The target, a blue (type 1) copper domain-containing protein from Pseudomonadota, presents a site built mostly of loops, where methionine, leucine, phenylalanine and proline side chains lie among polar residues and exposed backbone. A binder has to cover the greasy groups without leaving the polar ones short of either water or a partner.

Target sequence: MRGTFRLNWERAVRDRGLLFLLAGALSMPAEAMAATYVVVIEQMRFEPPALTVTRGDRVVWVNKDLFPHTATADKKSFDSHDISPDASWSYVARDAGSYAYSCTLHPTMHAILNVR

Starting minibinder, 81 residues: QSAEETARRLARDLSDYEARWARRNPNPTREEREAQQERALGQLGARVADAMERANPEEKILFILLYLYLKKKLIIFFASQ

In silico complex, binder last:
Amino acid sequence: MRGTFRLNWERAVRDRGLLFLLAGALSMPAEAMAATYVVVIEQMRFEPPALTVTRGDRVVWVNKDLFPHTATADKKSFDSHDISPDASWSYVARDAGSYAYSCTLHPTMHAILNVR
Amino acid sequence: QSAEETARRLARDLSDYEARWARRNPNPTREEREAQQERALGQLGARVADAMERANPEEKILFILLYLYLKKKLIIFFASQ
Repeated sequence: MRGTFRLNWERAVRDRGLLFLLAGALSMPAEAMAATYVVVIEQMRFEPPALTVTRGDRVVWVNKDLFPHTATADKKSFDSHDISPDASWSYVARDAGSYAYSCTLHPTMHAILNVR
Repeated sequence: QSAEETARRLARDLSDYEARWARRNPNPTREEREAQQERALGQLGARVADAMERANPEEKILFILLYLYLKKKLIIFFASQ
């Protein structure tokens, strides 16, 4: 499964002198390298139906159907509530785990978000 | 969620879509109406198939009748635009 773009520009932005002064305050490189993934909701499906991301990454669900949908984890670790037609919902994956989720409005719509 | 509640929500969601589309497309061309009708009918079919996945035989009859009714409603709606 593909369709992700990761940004890896921070490695190129090091000034030896200034970086010691800034590095102490900016010791969170994982968030600086976070990627954004898109899950498309169309024709009563989540695409991709299985997505693997890394802690700190953002996932955006985009509803391209003519009906409202939700992205709701089975154990409720995330819940978009209604995502209106043509709207989107964004979530930052903070905790590693495997999260089965579904649309609570439409019982056949299932997917998995894996967070490393 | 009961089959009746599911049916009412589906019907409401379709009516909401019709109102929204009409608001955003006050003077559509025939091509625009036909293309959107085809898209909406396809998505209605997918939504009803979803509802039928867990339906017992009596509920399946309800959803088939609902599908036929809503399909006709959509065709009439787009013909009136």

Every judgment about binding here comes from a prediction of the interface, so structures and outcomes alike are computed, not measured. The binder meets the target with helices 1 and 2. Each variant is made from the running best, initially the starting design, and compared with it.

Alanine in place of Arg20, on binder helix 1, ranks lower. The arginine hydrogen-bonds to the backbone of target Leu66 and rests against target Pro85. A methyl group can neither make that bond nor reach as far, which probably explains the loss, although the variant has no reliable bound model.

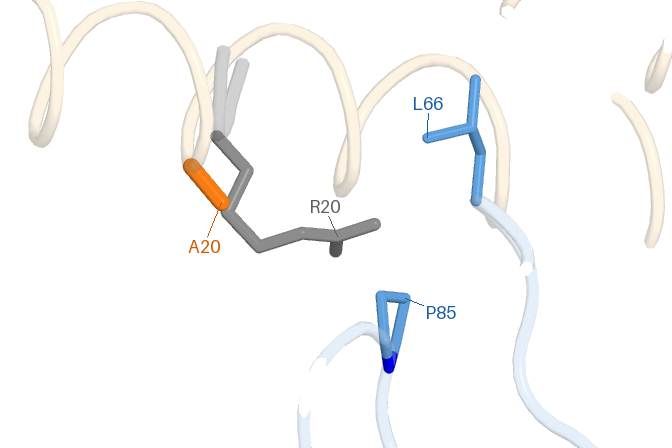
Alanine in place of binder Arg20 near target Leu66 and Pro85, with the old side chain gray, the new one orange and target residues blue. In every panel, a dashed line is a polar contact in that particular model; some don't hold up in repeat predictions, and the text doesn't count them.

Histidine in place of Asp50, on helix 2, is expected to reduce affinity. The aspartate fits among target Met44, His106 and Thr108, hydrogen-bonding to both the backbone and side chain of Thr108. The histidine's position is uncertain, but its ring may be too bulky for this space.

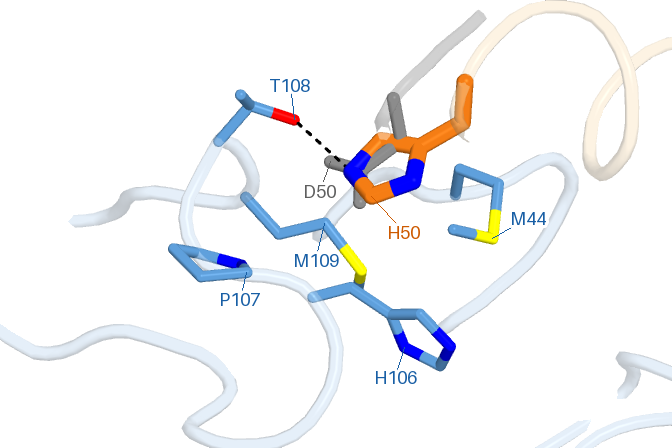
Histidine in place of binder Asp50, among target Met44, His106 and Thr108.

With isoleucine in place of Ala46, on helix 2, the ranking is essentially unchanged. Either residue touches target Met44, while binder Arg47 loses its own contact with that methionine in the variant. One contact may simply be traded for another, and alanine stays.

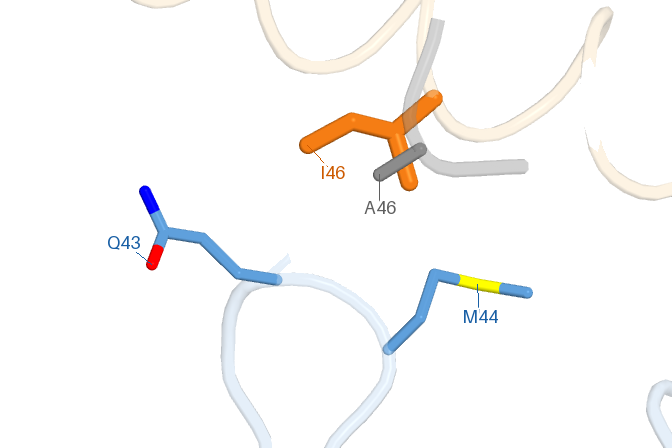
Isoleucine in place of binder Ala46, beside target Gln43 and Met44.

Serine in place of Glu53, on helix 2, comes out level in the prediction. Glutamate lies against target Thr108, which serine only grazes, and elsewhere binder Leu10 gains a contact with target Phe67. The glutamate appears to contribute little, but the swap is not kept.

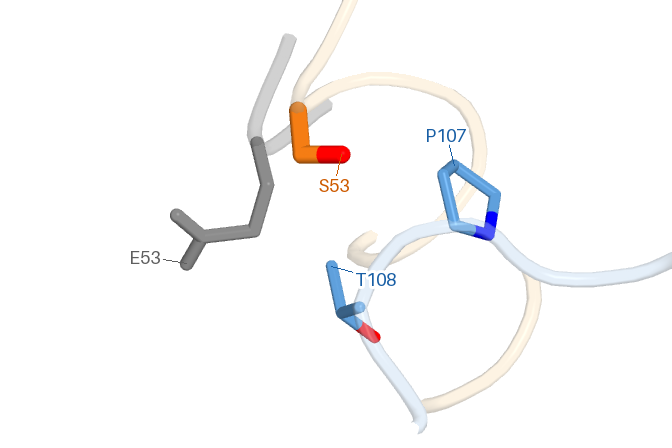
Serine in place of binder Glu53, near target Pro107 and Thr108.

For isoleucine in place of Arg20, the predicted effect is negative. No trustworthy pose emerges, but isoleucine cannot reproduce the hydrogen bond to the backbone of target Leu66. Since alanine also falls behind, the position seems to need arginine's reach or its hydrogen-bond donors, for which nonpolar bulk is no substitute.

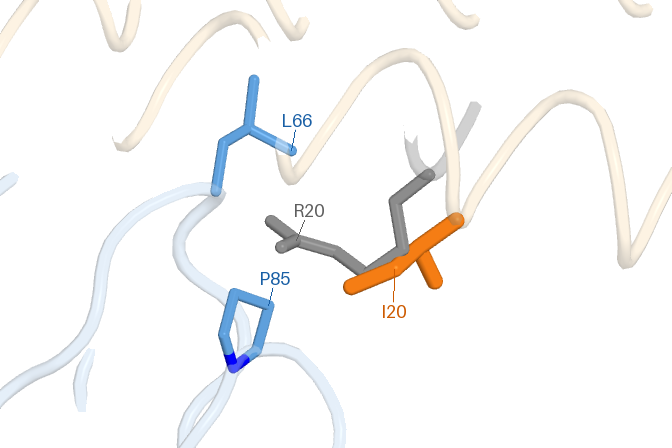
Isoleucine in place of binder Arg20, with target Leu66 and Pro85.

A variant combining tyrosine in place of Arg20, tyrosine in place of Arg24 and threonine in place of Asp50 is expected to be a weaker binder. It alters the residues that bond to target Leu66 and Thr108, and removes the charge with which Arg24, on helix 1, pairs with target Asp86. The new contacts cannot be modelled with confidence, and no single swap can be blamed.

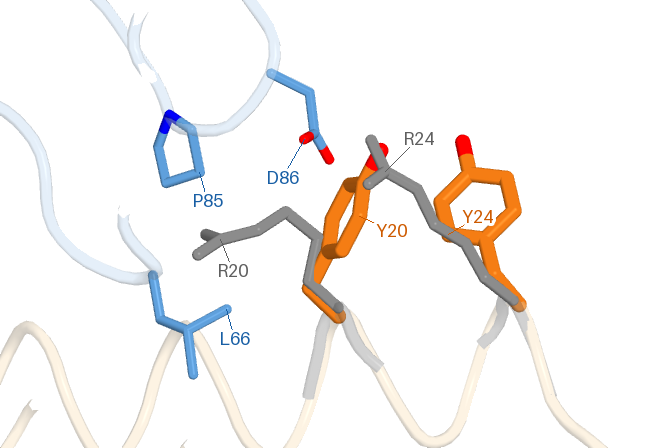
Tyrosines in place of binder Arg20 and Arg24, laid onto the earlier design's pose beside target Leu66, Pro85 and Asp86.

Lysine in place of Arg47, on helix 2, comes out behind in the prediction. Arginine lies across target Met44, Phe67 and His106 and hydrogen-bonds to the histidine, while the lysine variant cannot be placed reliably. Positive charge alone is evidently not enough, and lysine's more concentrated charge may be harder to accommodate among these largely nonpolar neighbors.

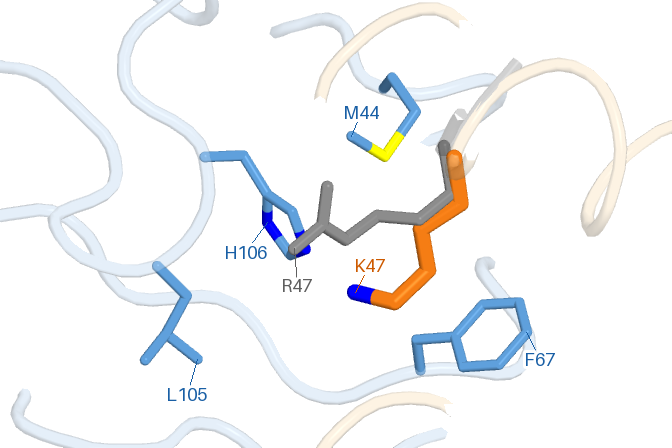
Lysine in place of binder Arg47, among target Met44, Phe67, Leu105 and His106.

Isoleucine in place of Glu53 makes no appreciable difference to the ranking. It touches target Thr108 just as glutamate does, suggesting that this contact is indifferent to charge. The starting design remains the running best.

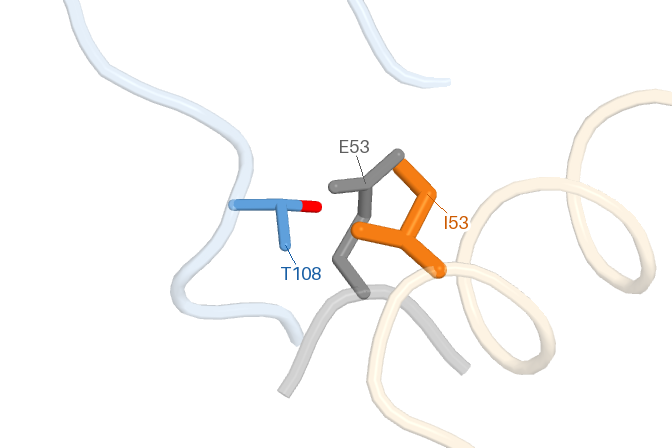
Isoleucine in place of binder Glu53, next to target Thr108.

Methionine in place of Arg47 is expected to enhance affinity greatly. It keeps the contacts with target Met44, Phe67 and His106 while giving up the hydrogen bond to the histidine. Elsewhere, binder Gln43 gains a contact with target Phe67, and binder Arg39 loses its salt bridge to target Glu42. The likely explanation is that a flexible, neutral side chain covers this patch without the cost of stripping water from a charge, which both arginine and lysine would incur. This variant becomes the running best.

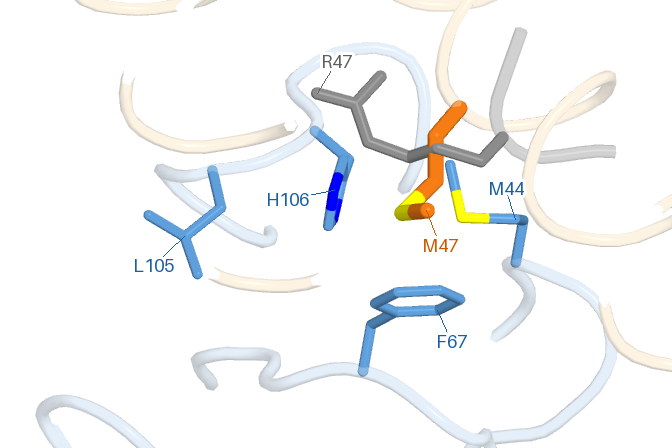
Methionine in place of binder Arg47, among target Met44, Phe67, Leu105 and His106.

Valine in place of Leu14, on helix 1, ranks higher. Both side chains meet target Phe67, and binder Asp13 no longer touches that ring after the swap. The shorter valine may let the ring settle more comfortably, though the contacts do not clearly explain the gain. Val14 is carried forward with Met47.

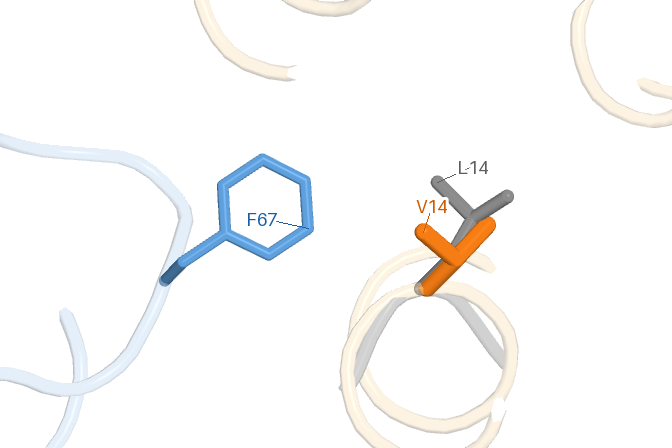
Valine in place of binder Leu14, beside target Phe67.

The predicted effect of valine in place of Arg54, on helix 2, is neutral. In the running best, the arginine only brushes target Pro107. Valine sits against that proline, and binder Asp50 now reaches it too, but the added contact does not register in the ranking and the variant is set aside.

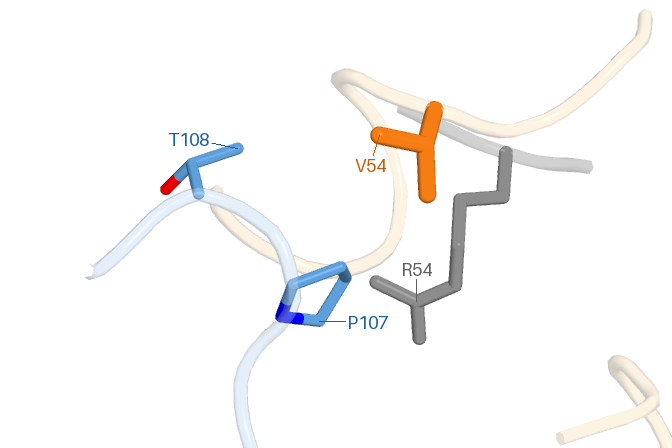
Valine in place of binder Arg54, near target Pro107 and Thr108.

Together, tyrosine in place of Leu10, leucine in place of Ala46 and valine in place of Arg54 come out ahead in the prediction. On helix 1, Leu10 has no consistent partner, whereas tyrosine hydrogen-bonds to the backbone of target Leu105 and leans on target His106. Leu46 covers target Gln43 and Met44, where alanine scarcely reaches the methionine. Val54 and binder Asp50 again meet target Pro107, while binder Tyr17 loses a contact with target Phe67. Because Val54 alone is neutral, the gain plausibly involves Tyr10, Leu46 or the combination, but their shares cannot be separated. All three swaps enter the running best.

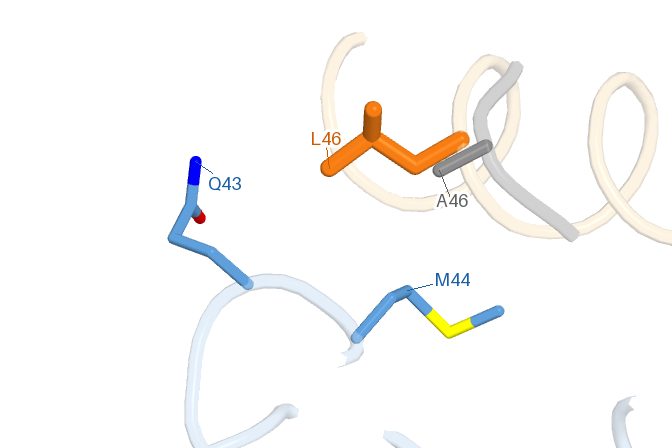
Leucine in place of binder Ala46, beside target Gln43 and Met44.

Phenylalanine in place of Glu53 ranks about level with this new running best. The ring touches target Thr108, as glutamate does, and finds no further partner. Taken with serine and isoleucine, this suggests a tolerant position at the rim of the interface, and glutamate stays.

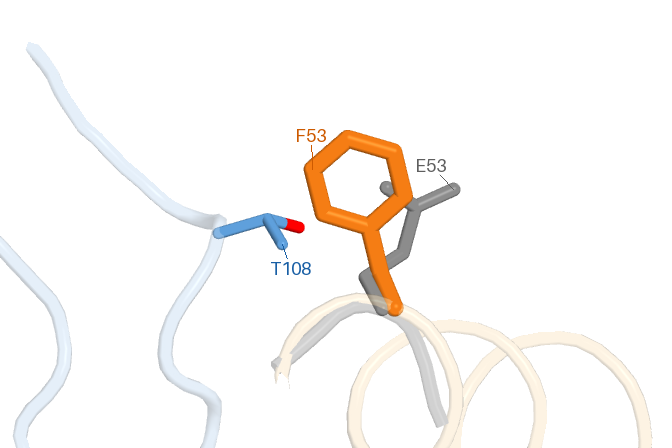
Phenylalanine in place of binder Glu53, next to target Thr108.

Serine in place of Asp50 is expected to leave affinity much as it is. It still touches target His106 and Thr108, but loses the hydrogen bonds to Thr108 and the contacts with target Met44 and Pro107. Those bonds thus seem dispensable in this background, perhaps because they only repay the cost of partly burying a carboxylate. That would fit with size being histidine's problem here. Aspartate is retained.

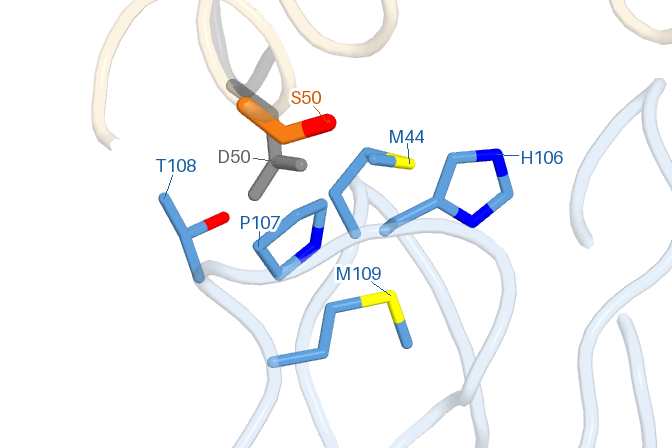
Serine in place of binder Asp50, among target Met44, His106, Pro107 and Thr108.

With glutamate in place of Arg24, the prediction hardly moves. The salt bridge to target Asp86 disappears, and glutamate finds no lasting partner. An ion pair exposed to water often adds little, which may be why even a reversed charge is tolerated. The running best keeps Arg24.

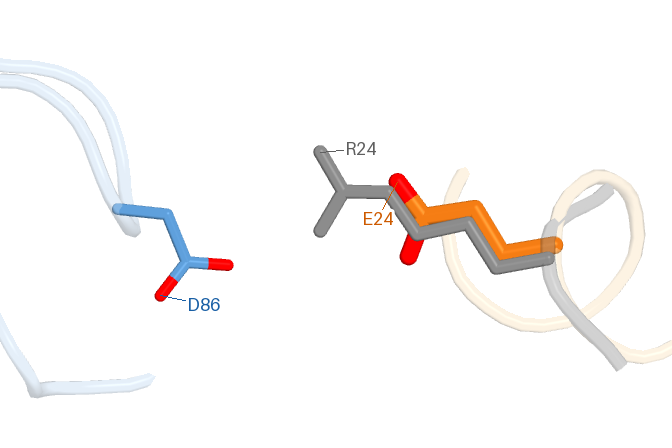
Glutamate in place of binder Arg24, near target Asp86.

Glutamate in place of Arg9, on helix 1, is expected to give neither a stronger nor a weaker binder. In the running best, the arginine pairs with target Asp82 and lies against target Leu105. Glutamate holds neither contact, and binder Leu46 also loses touch with target Met44. The contacts do not explain why these losses cost so little, and the swap is not carried forward.

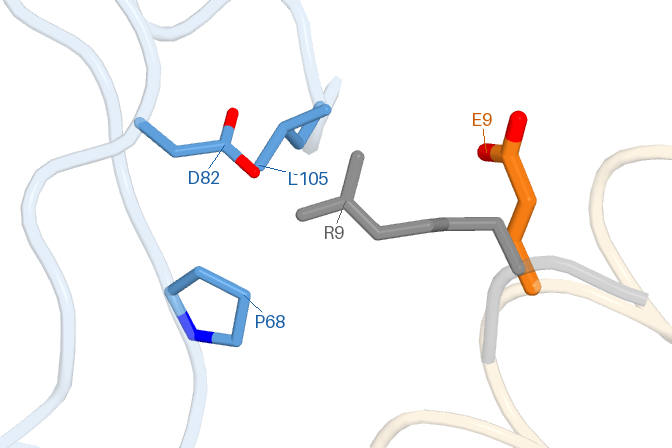
Glutamate in place of binder Arg9, near target Pro68, Asp82 and Leu105.

The best design overall carries Tyr10, Val14, Leu46, Met47 and Val54. It ranks far higher than the start, and its interface is predicted with confidence.

Final sequence: QSAEETARRYARDVSDYEARWARRNPNPTREEREAQQERALGQLGLMVADAMEVANPEEKILFILLYLYLKKKLIIFFASQ

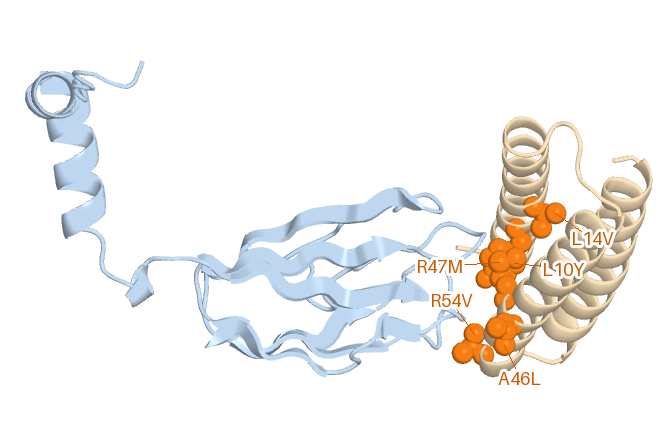
The whole final complex, with the target pale blue, the binder pale orange and the side chains that differ from the start as orange spheres.

Against this target, the predictions favor a nonpolar center bordered by hydrogen bonds to loop backbone. The clearest preference is for methionine at binder position 47, over target Met44, Phe67 and His106, followed by a compact valine at 14 against Phe67. Tyrosine at 10, leucine at 46 and valine at 54 are favored as a set. Position 20 prefers arginine, a long donor able to reach the backbone of target Leu66. Binder Tyr17, Arg39 and Gln43 also hold the target loop from Lys64 to Leu66, and binder Asp13 touches target Pro68, though no variant tests these four.

The predictions disfavor a charged side chain at binder position 47, a short or branched nonpolar one at 20, and histidine at 50, where the smaller aspartate and serine both fit. They are largely indifferent to the side chains tried at 53, and to losing the salt bridge at either 9 or 24.